# Side-chain replacements in an antibody against H/ACA ribonucleoprotein complex subunit 2

An aspartate in a surface loop lay at the heart of the site on H/ACA ribonucleoprotein complex subunit 2, flanked by helices rich in charged side chains. The binder was an antibody Fv, and residues are numbered sequentially along each chain shown. All structures and outcomes came from computation, and none was measured in an experiment.

Target sequence: MGKDKEEPTSVPQKLCPIAKPLADEKLKKKVLKLTKKAAKKKQVKRGVKEVVKALRKNTKGVCIIAGDISPIDVITPIPVMCEDRDVPYVYVNSKEELGAAGQTKRPTSCMLLLPKPLKGPSEEDAEYTEAYEDVFKKVKAVQYSG

Starting antibody: VH: QVQLQESGPGLVKPSETLSLTCTVSGFTKGHASRHWVRQAPGKGLEWLGVIYYDEDTDYNTPFTSRLTISVDTSKNQFSLKLSSVTAADTAVYYCARKDGRGRMHWGQGTLVTVSS VL: EIVLTQSPDFQSVTPKEKVTITCRASQSVFLALHWYQQKPDQSPKLLIKHADELQSGIPSRFSGSGSGTDFTLTINSLEAEDAATYYCQQDAGSSLTFGQGTKLEIK

Predicted complex (target, then binder):
């Protein structure tokens, strides 16, 4: 029996086969920074139920998924729905980090970061828009590369 | 490698139902969204609708009362039914498939003429 | 309903020149704007996704830019084979829509 001793210290234990791509430290920093900005502007959907509902309504955004969620079958519909609707997604290793970035006390399984608020007048915010578009493109590039 | 082929009658009488099938062949493992697009002679592209992997559908607003898109996974096919057709529905009809990596594959198109 | 308006409707161009086609959305589509090429009697071909992501197999002379409501497709050095009709397409709203098309002809 061959040894598959790859020491994946950067990968959460018990990731499902479709839990890739995982953000490296540079991308994770950008993603969590954008998450914090989006949460302050109330431009997020958080948790599986809210994110699934938004995706079914064809809400566009960038989806951030915690790679350490148990049981994993709770999260497995999200990548499929994202791919079908051209929503870039990426995993981060810690539901606690994602929750904290999203301005919440509880661990957070996933977030959908929105380009603008769903309701009310949209005020132009060039700084947020620039950060959103940068993360959008970088997540999409990682999502499809090997 | 993935190929799509539209099939169905090329002539449909006014007030009847236009019915087309898209057959997908080649390597098609994984999820995909499945689209219908049409183009009237000499005109631009018009999106009709999509059926997603989970079989949820979105239809272009003018067609919501007349259009049904369905899938037959056992035959690797998806279908279009457009009821109550008129001469304005004469067009080339394309099927298209977008895979999980965002790659697009299109059928070659089939002309459907609505005429008495 | 999000309406996409392209400019110009038609352009006759000289090979090796730079061509610019614009697409204006009636409301913001963010980055959900895509470009297609259609040659006579052929199926549409995706060139660019999400404003500026050049698709595999598409020549590097094609590029896209913009976000929100104003988008541009650029062909930096036109080749004879680029004679076609070009469409922008959005999927930010409840329905996908196409622009009316821009036909390019070689002079």
């Amino acid at each position: 029996m061959g040894k598959d001793k790859e020491e994946p210290t950067s990968v959460p234990q018990k990731l499902c086969p479709i839990a890739k791509p995982l953000a490296d430290e540079k991308l994770k920093k950008k993603v969590l920074k954008l998450t914090k900005k989006a949460a302050k502007k109330k431009q997020v959907k958080r948790g599986v139920k809210e994110v699934v509902k938004a995706l079914r309504k064809n809400t566009k955004g960038v989806c951030i998924i915690a790679g350490d969620i148990s049981p994993i079958d709770v999260i497995t519909p999200i990548p499929v729905m994202c791919e079908d609707r051209d929503v870039p997604y990426v995993y981060v290793n810690s539901k606690e980090e994602l929750g904290a970035a999203g301005q919440t006390k509880r661990p957070t399984s996933c977030m959908l970061l929105l380009p603008k608020p769903l309701k009310g007048p949209s005020e132009e915010d060039a700084e947020y828009t620039e950060a959103y578009e940068d993360v959008f493109k970088k997540v999409k590039a990682v999502q499809y590369s090997g | 490698q993935v190929q799509l082929q539209e099939s169905g009658p090329g002539l449909v009488k006014p007030s009847e139902t236009l019915s087309l099938t898209c057959t997908v062949s080649g390597f098609t493992k994984g999820h995909a969204s499945r689209h219908w697009v049409r183009q009237a002679p000499g005109k631009g592209l018009e999106w009709l609708g999509v059926i997603y992997y989970d079989e949820d559908t979105d239809y272009n607003t003018p067609f919501t009362s007349r259009l049904t898109i369905s899938v037959d996974t056992s035959k690797n096919q998806f279908s279009l039914k457009l009821s109550s057709v008129t001469a304005a529905d004469t067009a080339v009809y394309y099927c298209a498939r977008k895979d999980g990596r965002g790659r697009m594959h299109w059928g070659q198109g089939t002309l459907v003429t609505v005429s008495s | 309903e999000i309406v996409l308006t392209q400019s110009p409707d038609f352009q006759s161009v000289t090979p090796k020149e730079k061509v610019t086609i614009t697409c204006r959305a009636s409301q913001s589509v963010f980055l959900a704007l895509h470009w297609y090429q259609q040659k006579p009697d052929q199926s549409p071909k995706l060139l660019i996704k999400h404003a500026d992501e050049l698709q595999s197999g598409i020549p590097s002379r094609f590029s896209g830019s913009g976000s929100g409501t104003d988008f541009t497709l650029t062909i930096n050095s036109l080749e004879a084979e680029d004679a076609a009709t070009y469409y922008c397409q959005q999927d930010a709203g409840s329905s996908l829509t196409f622009g009316q098309g821009t036909k390019l002809e070689i002079k």

At the start, the heavy chain covered target R56 and V80 to R85, while the light chain met K60, P115, K116 and the helical face from E133 to K140. Both chains reached the loop aspartate, target D86. Each candidate was built on the best design so far, called the template, and compared with it.

## The D86 loop and its surroundings

With light-chain D91N in place, predicted binding was stronger than for the starting template. The CDR-L3 aspartate had formed a salt bridge with target K60, but also sat near the like charge of target D86. Asparagine hydrogen-bonded to D86 and made a backbone hydrogen bond with K60, while heavy-chain Y52 and D58 gained hydrogen bonds to target N58. Exchanging repulsion for a hydrogen bond probably outweighed the lost salt bridge. This candidate became the template.

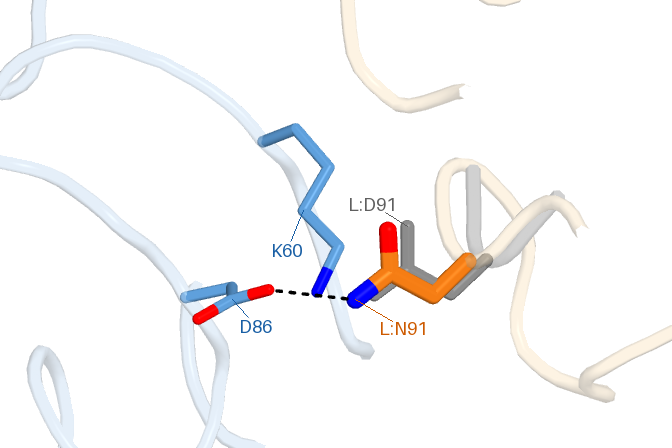
Light-chain D91N, with the old side chain gray, the new one orange, and target K60 and D86 blue. The close-ups each come from a single predicted structure, whose polar contacts are dashed; only those that persist from model to model count as bonds in the text.

In this binder, heavy-chain A32I + D54S + K98R with light-chain F30W sharply reduced modelled binding. Heavy-chain S54 gave up the salt bridge to target R56, and I32, like the alanine, only grazed target D84. Heavy-chain R98 rested against target D86 without the lysine's salt bridge or its hydrogen bond to the D84 backbone. Light-chain W30 spread over target K60, P115, Y132 and F136. The lost charge pairs may have mattered most, although no replacement was isolated.

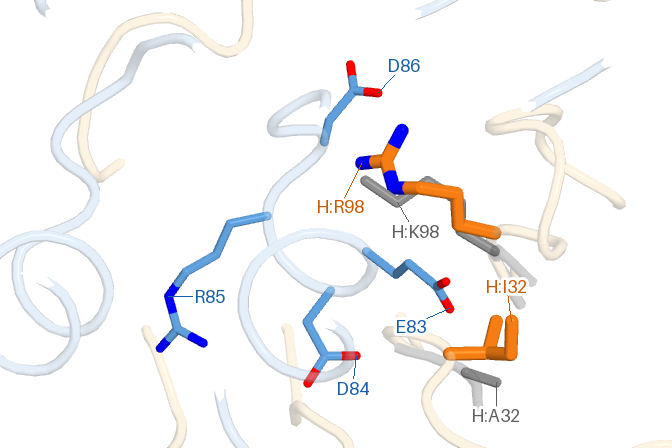
Heavy-chain K98R + A32I beside target E83, D84, R85 and D86.

Light-chain A92Q was expected to come out ahead of the template. Alanine in this CDR-L3 position had scarcely reached target N58 and K60, whereas glutamine lay against K60. Elsewhere, heavy-chain D54 gained a salt bridge to target R85 and light-chain F30 reached target T129, although light-chain N91 lost its backbone hydrogen bond. The longer polar side chain plausibly suited lysine's hydrocarbon stem and charged tip. It was carried forward.

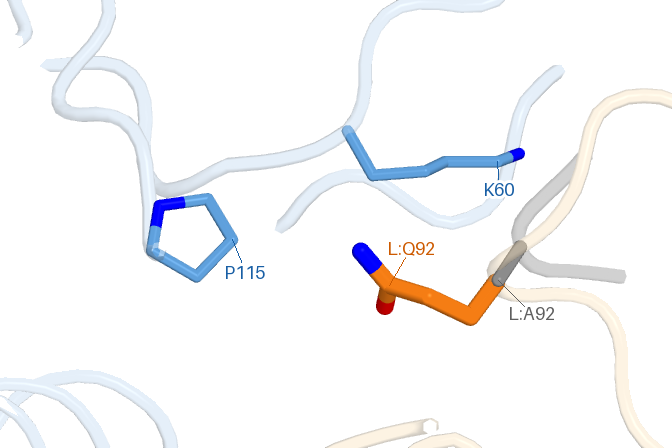
Light-chain A92Q beside target K60 and P115.

With heavy-chain K98S and light-chain F30G + N91D + Q92Y in place, computed binding was far weaker than for the template. Heavy-chain S98 lost the hydrogen bonds to the backbone of target E83 and D84, and light-chain G30 lost the packing against target P115, K116 and T129. Light-chain D91 returned a negative charge beside target D86, while Y92 kept contact with target K60. Lost contacts and renewed repulsion probably both contributed.

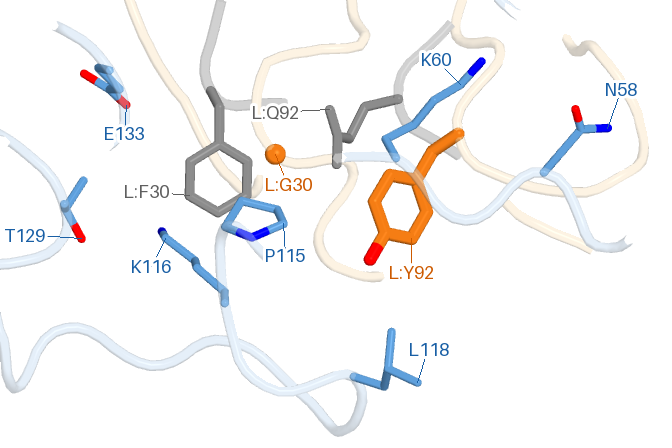
Light-chain Q92Y + F30G with target N58, K60, P115, K116 and T129.

## The flanking helices and K60

On its own, light-chain L31Y greatly reduced predicted binding. The CDR-L1 leucine had nestled against target E133, F136 and K137. Tyrosine kept those partners and added a hydrogen bond to K137, but contacts elsewhere disappeared: heavy-chain D56 with target R56, light-chain F30 with target T129, and light-chain S67 with target E133. The larger ring may have nudged the antibody out of position.

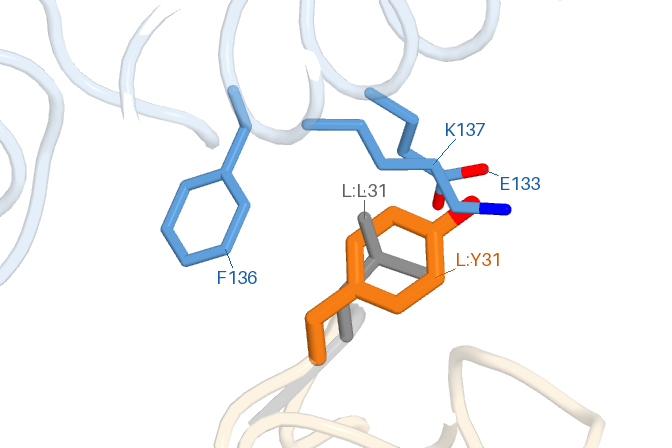
Light-chain L31Y against target E133, F136 and K137.

Heavy-chain A32S + D54L with light-chain F30S + E53R was predicted to fall behind the template. Heavy-chain L54 traded salt bridges with target R56 and R85 for contact with M81, while heavy-chain S32 remained marginal. Light-chain S30 lost most of the ring's packing, and R53 lay against target Y144 instead of pairing with K140. The new contacts apparently did not repay these losses.

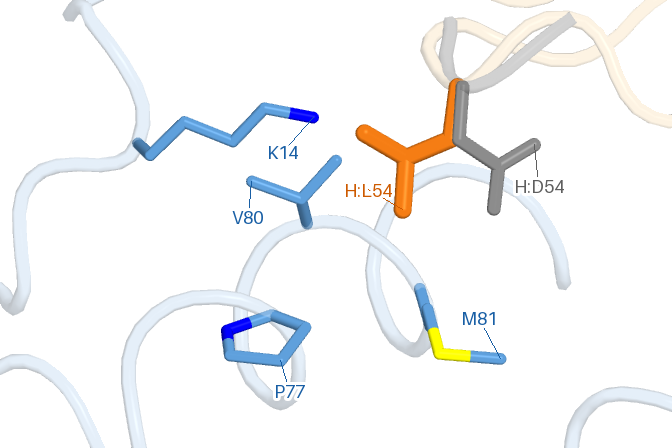
Heavy-chain D54L near target P77, V80 and M81, with the old binder laid onto the new pose.

With heavy-chain Y52R and light-chain F30L + L31N + K49H in place, modelled binding was much weaker than for the template. The antibody could not be placed reliably, so no new contacts could be read. In the template, heavy-chain Y52 had touched target N58, D84 and R85, light-chain F30 and L31 had supplied packing, and light-chain K49 had paired with target D86. Disturbing all four together was probably too much.

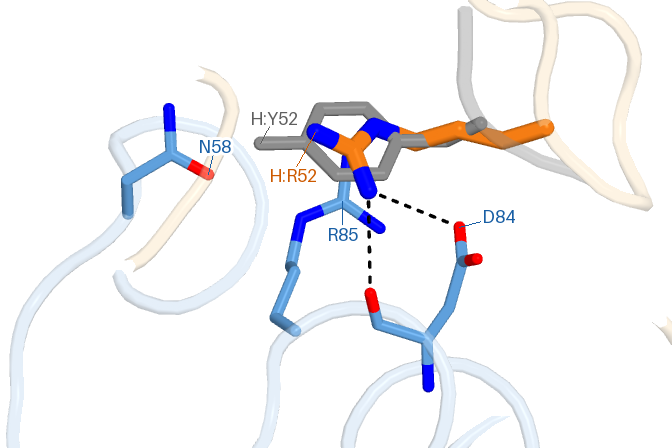
Heavy-chain Y52R with target N58, D84 and R85.

Heavy-chain D56P did not appreciably alter computed binding, and the template stood. Proline in CDR-H2 surrendered the salt bridges to target R56 and R85 and only brushed them. Nearby heavy-chain D54 paired with the same arginines, which may have made a second acid dispensable, even though D54 now lay near the like charge of target D84.

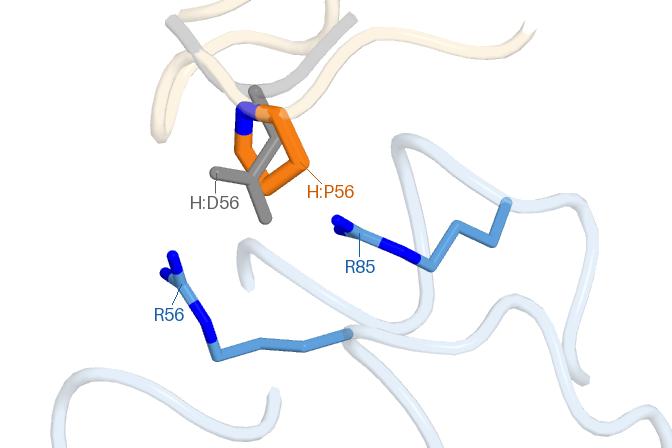
Heavy-chain D56P beside target R56 and R85.

Light-chain Q92L was expected to trail the template. Leucine lay against target K60 just as glutamine had, so the contacts did not explain the difference. One possibility is that a polar end suited the neighborhood of the lysine better than pure hydrocarbon did.

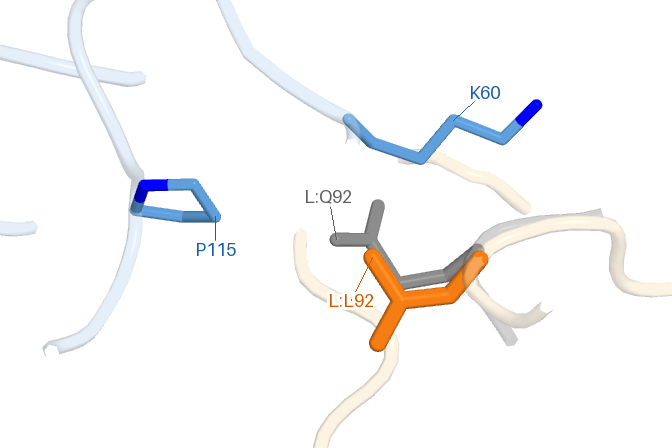
Light-chain Q92L beside target K60 and P115.

With heavy-chain G100K and light-chain L31M + H50T + D52N in place, predicted binding was far weaker than for the template. Heavy-chain K100 reached target E83, and light-chain M31 kept the leucine's partners. In CDR-L2, T50 still met target F136 and K140 but lacked the histidine's hydrogen bond to target D86, and light-chain N52 lost the salt bridge to target K137. The cost could not be assigned to any one replacement.

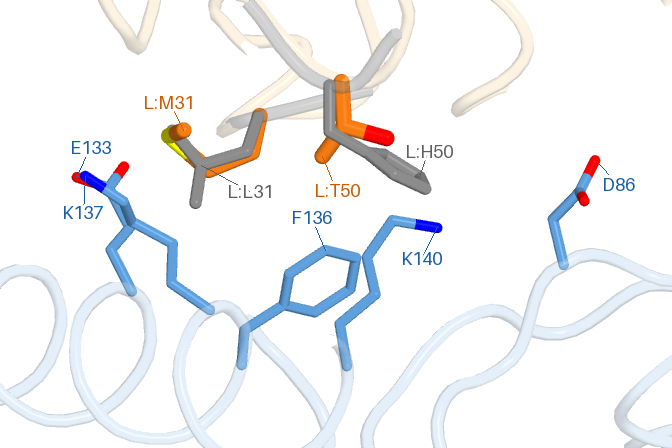
Light-chain L31M + H50T with target D86, E133, F136, K137 and K140.

In this binder, light-chain D52S left modelled binding about the same and was not kept. Serine abandoned the salt bridge to target K137 and found no lasting partner. That bridge seemed to be worth little, as is common where water competes for charges, so its loss alone was unlikely to explain the previous candidate.

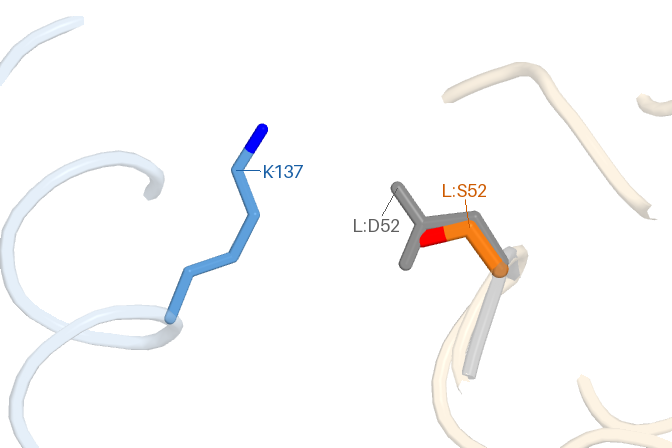
Light-chain D52S beside target K137.

## The space between K60, D86 and F136

Heavy-chain M104E with light-chain A32W + E53D + Q92Y was predicted to finish ahead of the template. Light-chain A32 had made no stable contact, but tryptophan reached from CDR-L1 to target K60, G61, D86 and F136 and hydrogen-bonded to the D86 backbone. Light-chain Y92 stayed against target K60, with which light-chain N91 regained its backbone hydrogen bond. Light-chain D53 lost the salt bridge to target K140, and heavy-chain position 104 remained out of contact. Filling empty space was the likeliest benefit, although it was not tested alone. All four replacements entered the template.

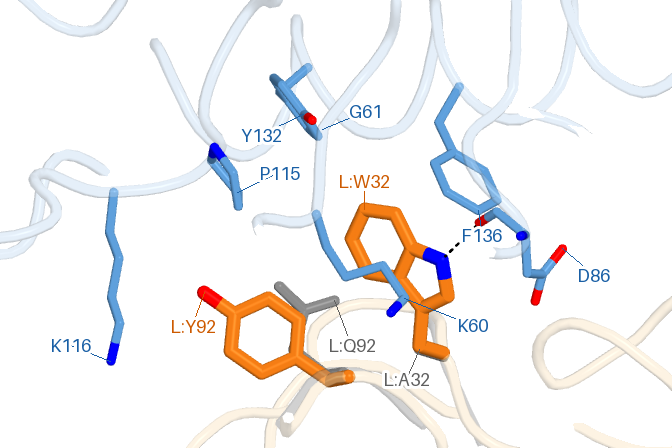
Light-chain A32W + Q92Y with target K60, G61, D86, P115 and F136.

With heavy-chain H31D + D54S and light-chain W32F + Y92L in place, computed binding was much weaker than for the new template. Heavy-chain H31 had lain against target V80 and E83 and hydrogen-bonded to E83, whereas aspartate, a poor match for an acidic neighbor, only skimmed V80. Heavy-chain S54 lost both arginine salt bridges. Light-chain F32 retained only target K60 and F136, and light-chain L92 still touched K60. Several losses probably accumulated.

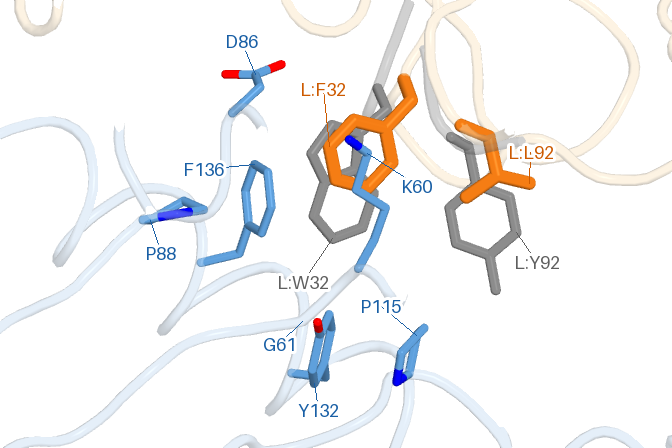
Light-chain W32F + Y92L with target K60, G61, D86, P115 and F136.

Light-chain W32M made little difference to predicted binding, so tryptophan stayed. Methionine still covered target K60, D86 and F136, but lacked the G61 contact and the hydrogen bond to the D86 backbone. This suggested that occupying the space mattered more than the ring or its hydrogen bond.

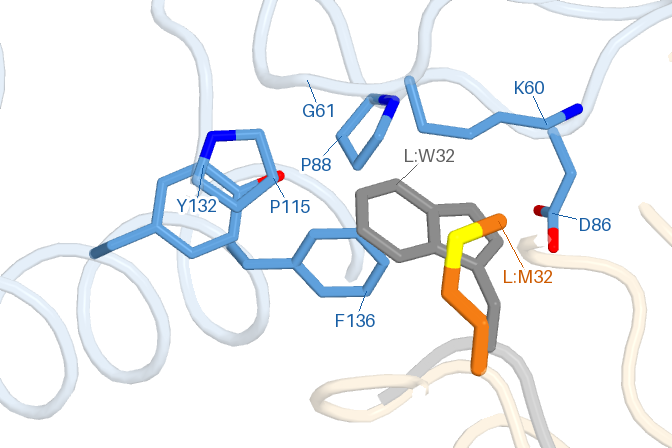
Light-chain W32M with target K60, G61, D86 and F136.

## The whole interface

The best design carried heavy-chain M104E and light-chain A32W + E53D + D91N + A92Y relative to the start. Its predicted binding was far stronger, and its interface was modelled with confidence.

Final antibody: VH: QVQLQESGPGLVKPSETLSLTCTVSGFTKGHASRHWVRQAPGKGLEWLGVIYYDEDTDYNTPFTSRLTISVDTSKNQFSLKLSSVTAADTAVYYCARKDGRGREHWGQGTLVTVSS VL: EIVLTQSPDFQSVTPKEKVTITCRASQSVFLWLHWYQQKPDQSPKLLIKHADDLQSGIPSRFSGSGSGTDFTLTINSLEAEDAATYYCQQNYGSSLTFGQGTKLEIK

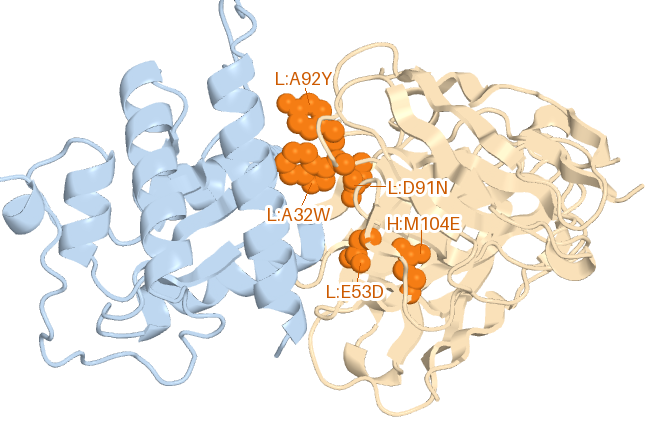
The final complex, with the target pale blue, the binder pale orange, and side chains that differ from the start as orange spheres.

Around target D86, the predictions favored a neutral hydrogen-bonding side chain at light-chain 91 and a large hydrophobic one, tryptophan or methionine, at light-chain 32, alongside light-chain K49 and H50. Against target K60, light-chain 92 did better as glutamine than as alanine or leucine, and tyrosine served in the best design. Light-chain 31 preferred leucine to the bulkier tyrosine.

Light-chain F30 and heavy-chain H31, Y52, D54 and K98 also appeared worth keeping, although they, like light-chain K49 and H50, were only replaced in groups. The acids at heavy-chain 56 and light-chain 52 were individually dispensable. The predictions argued against placing a negative charge beside target D86, crowding the helix at target F136, or removing several packing and polar contacts at once.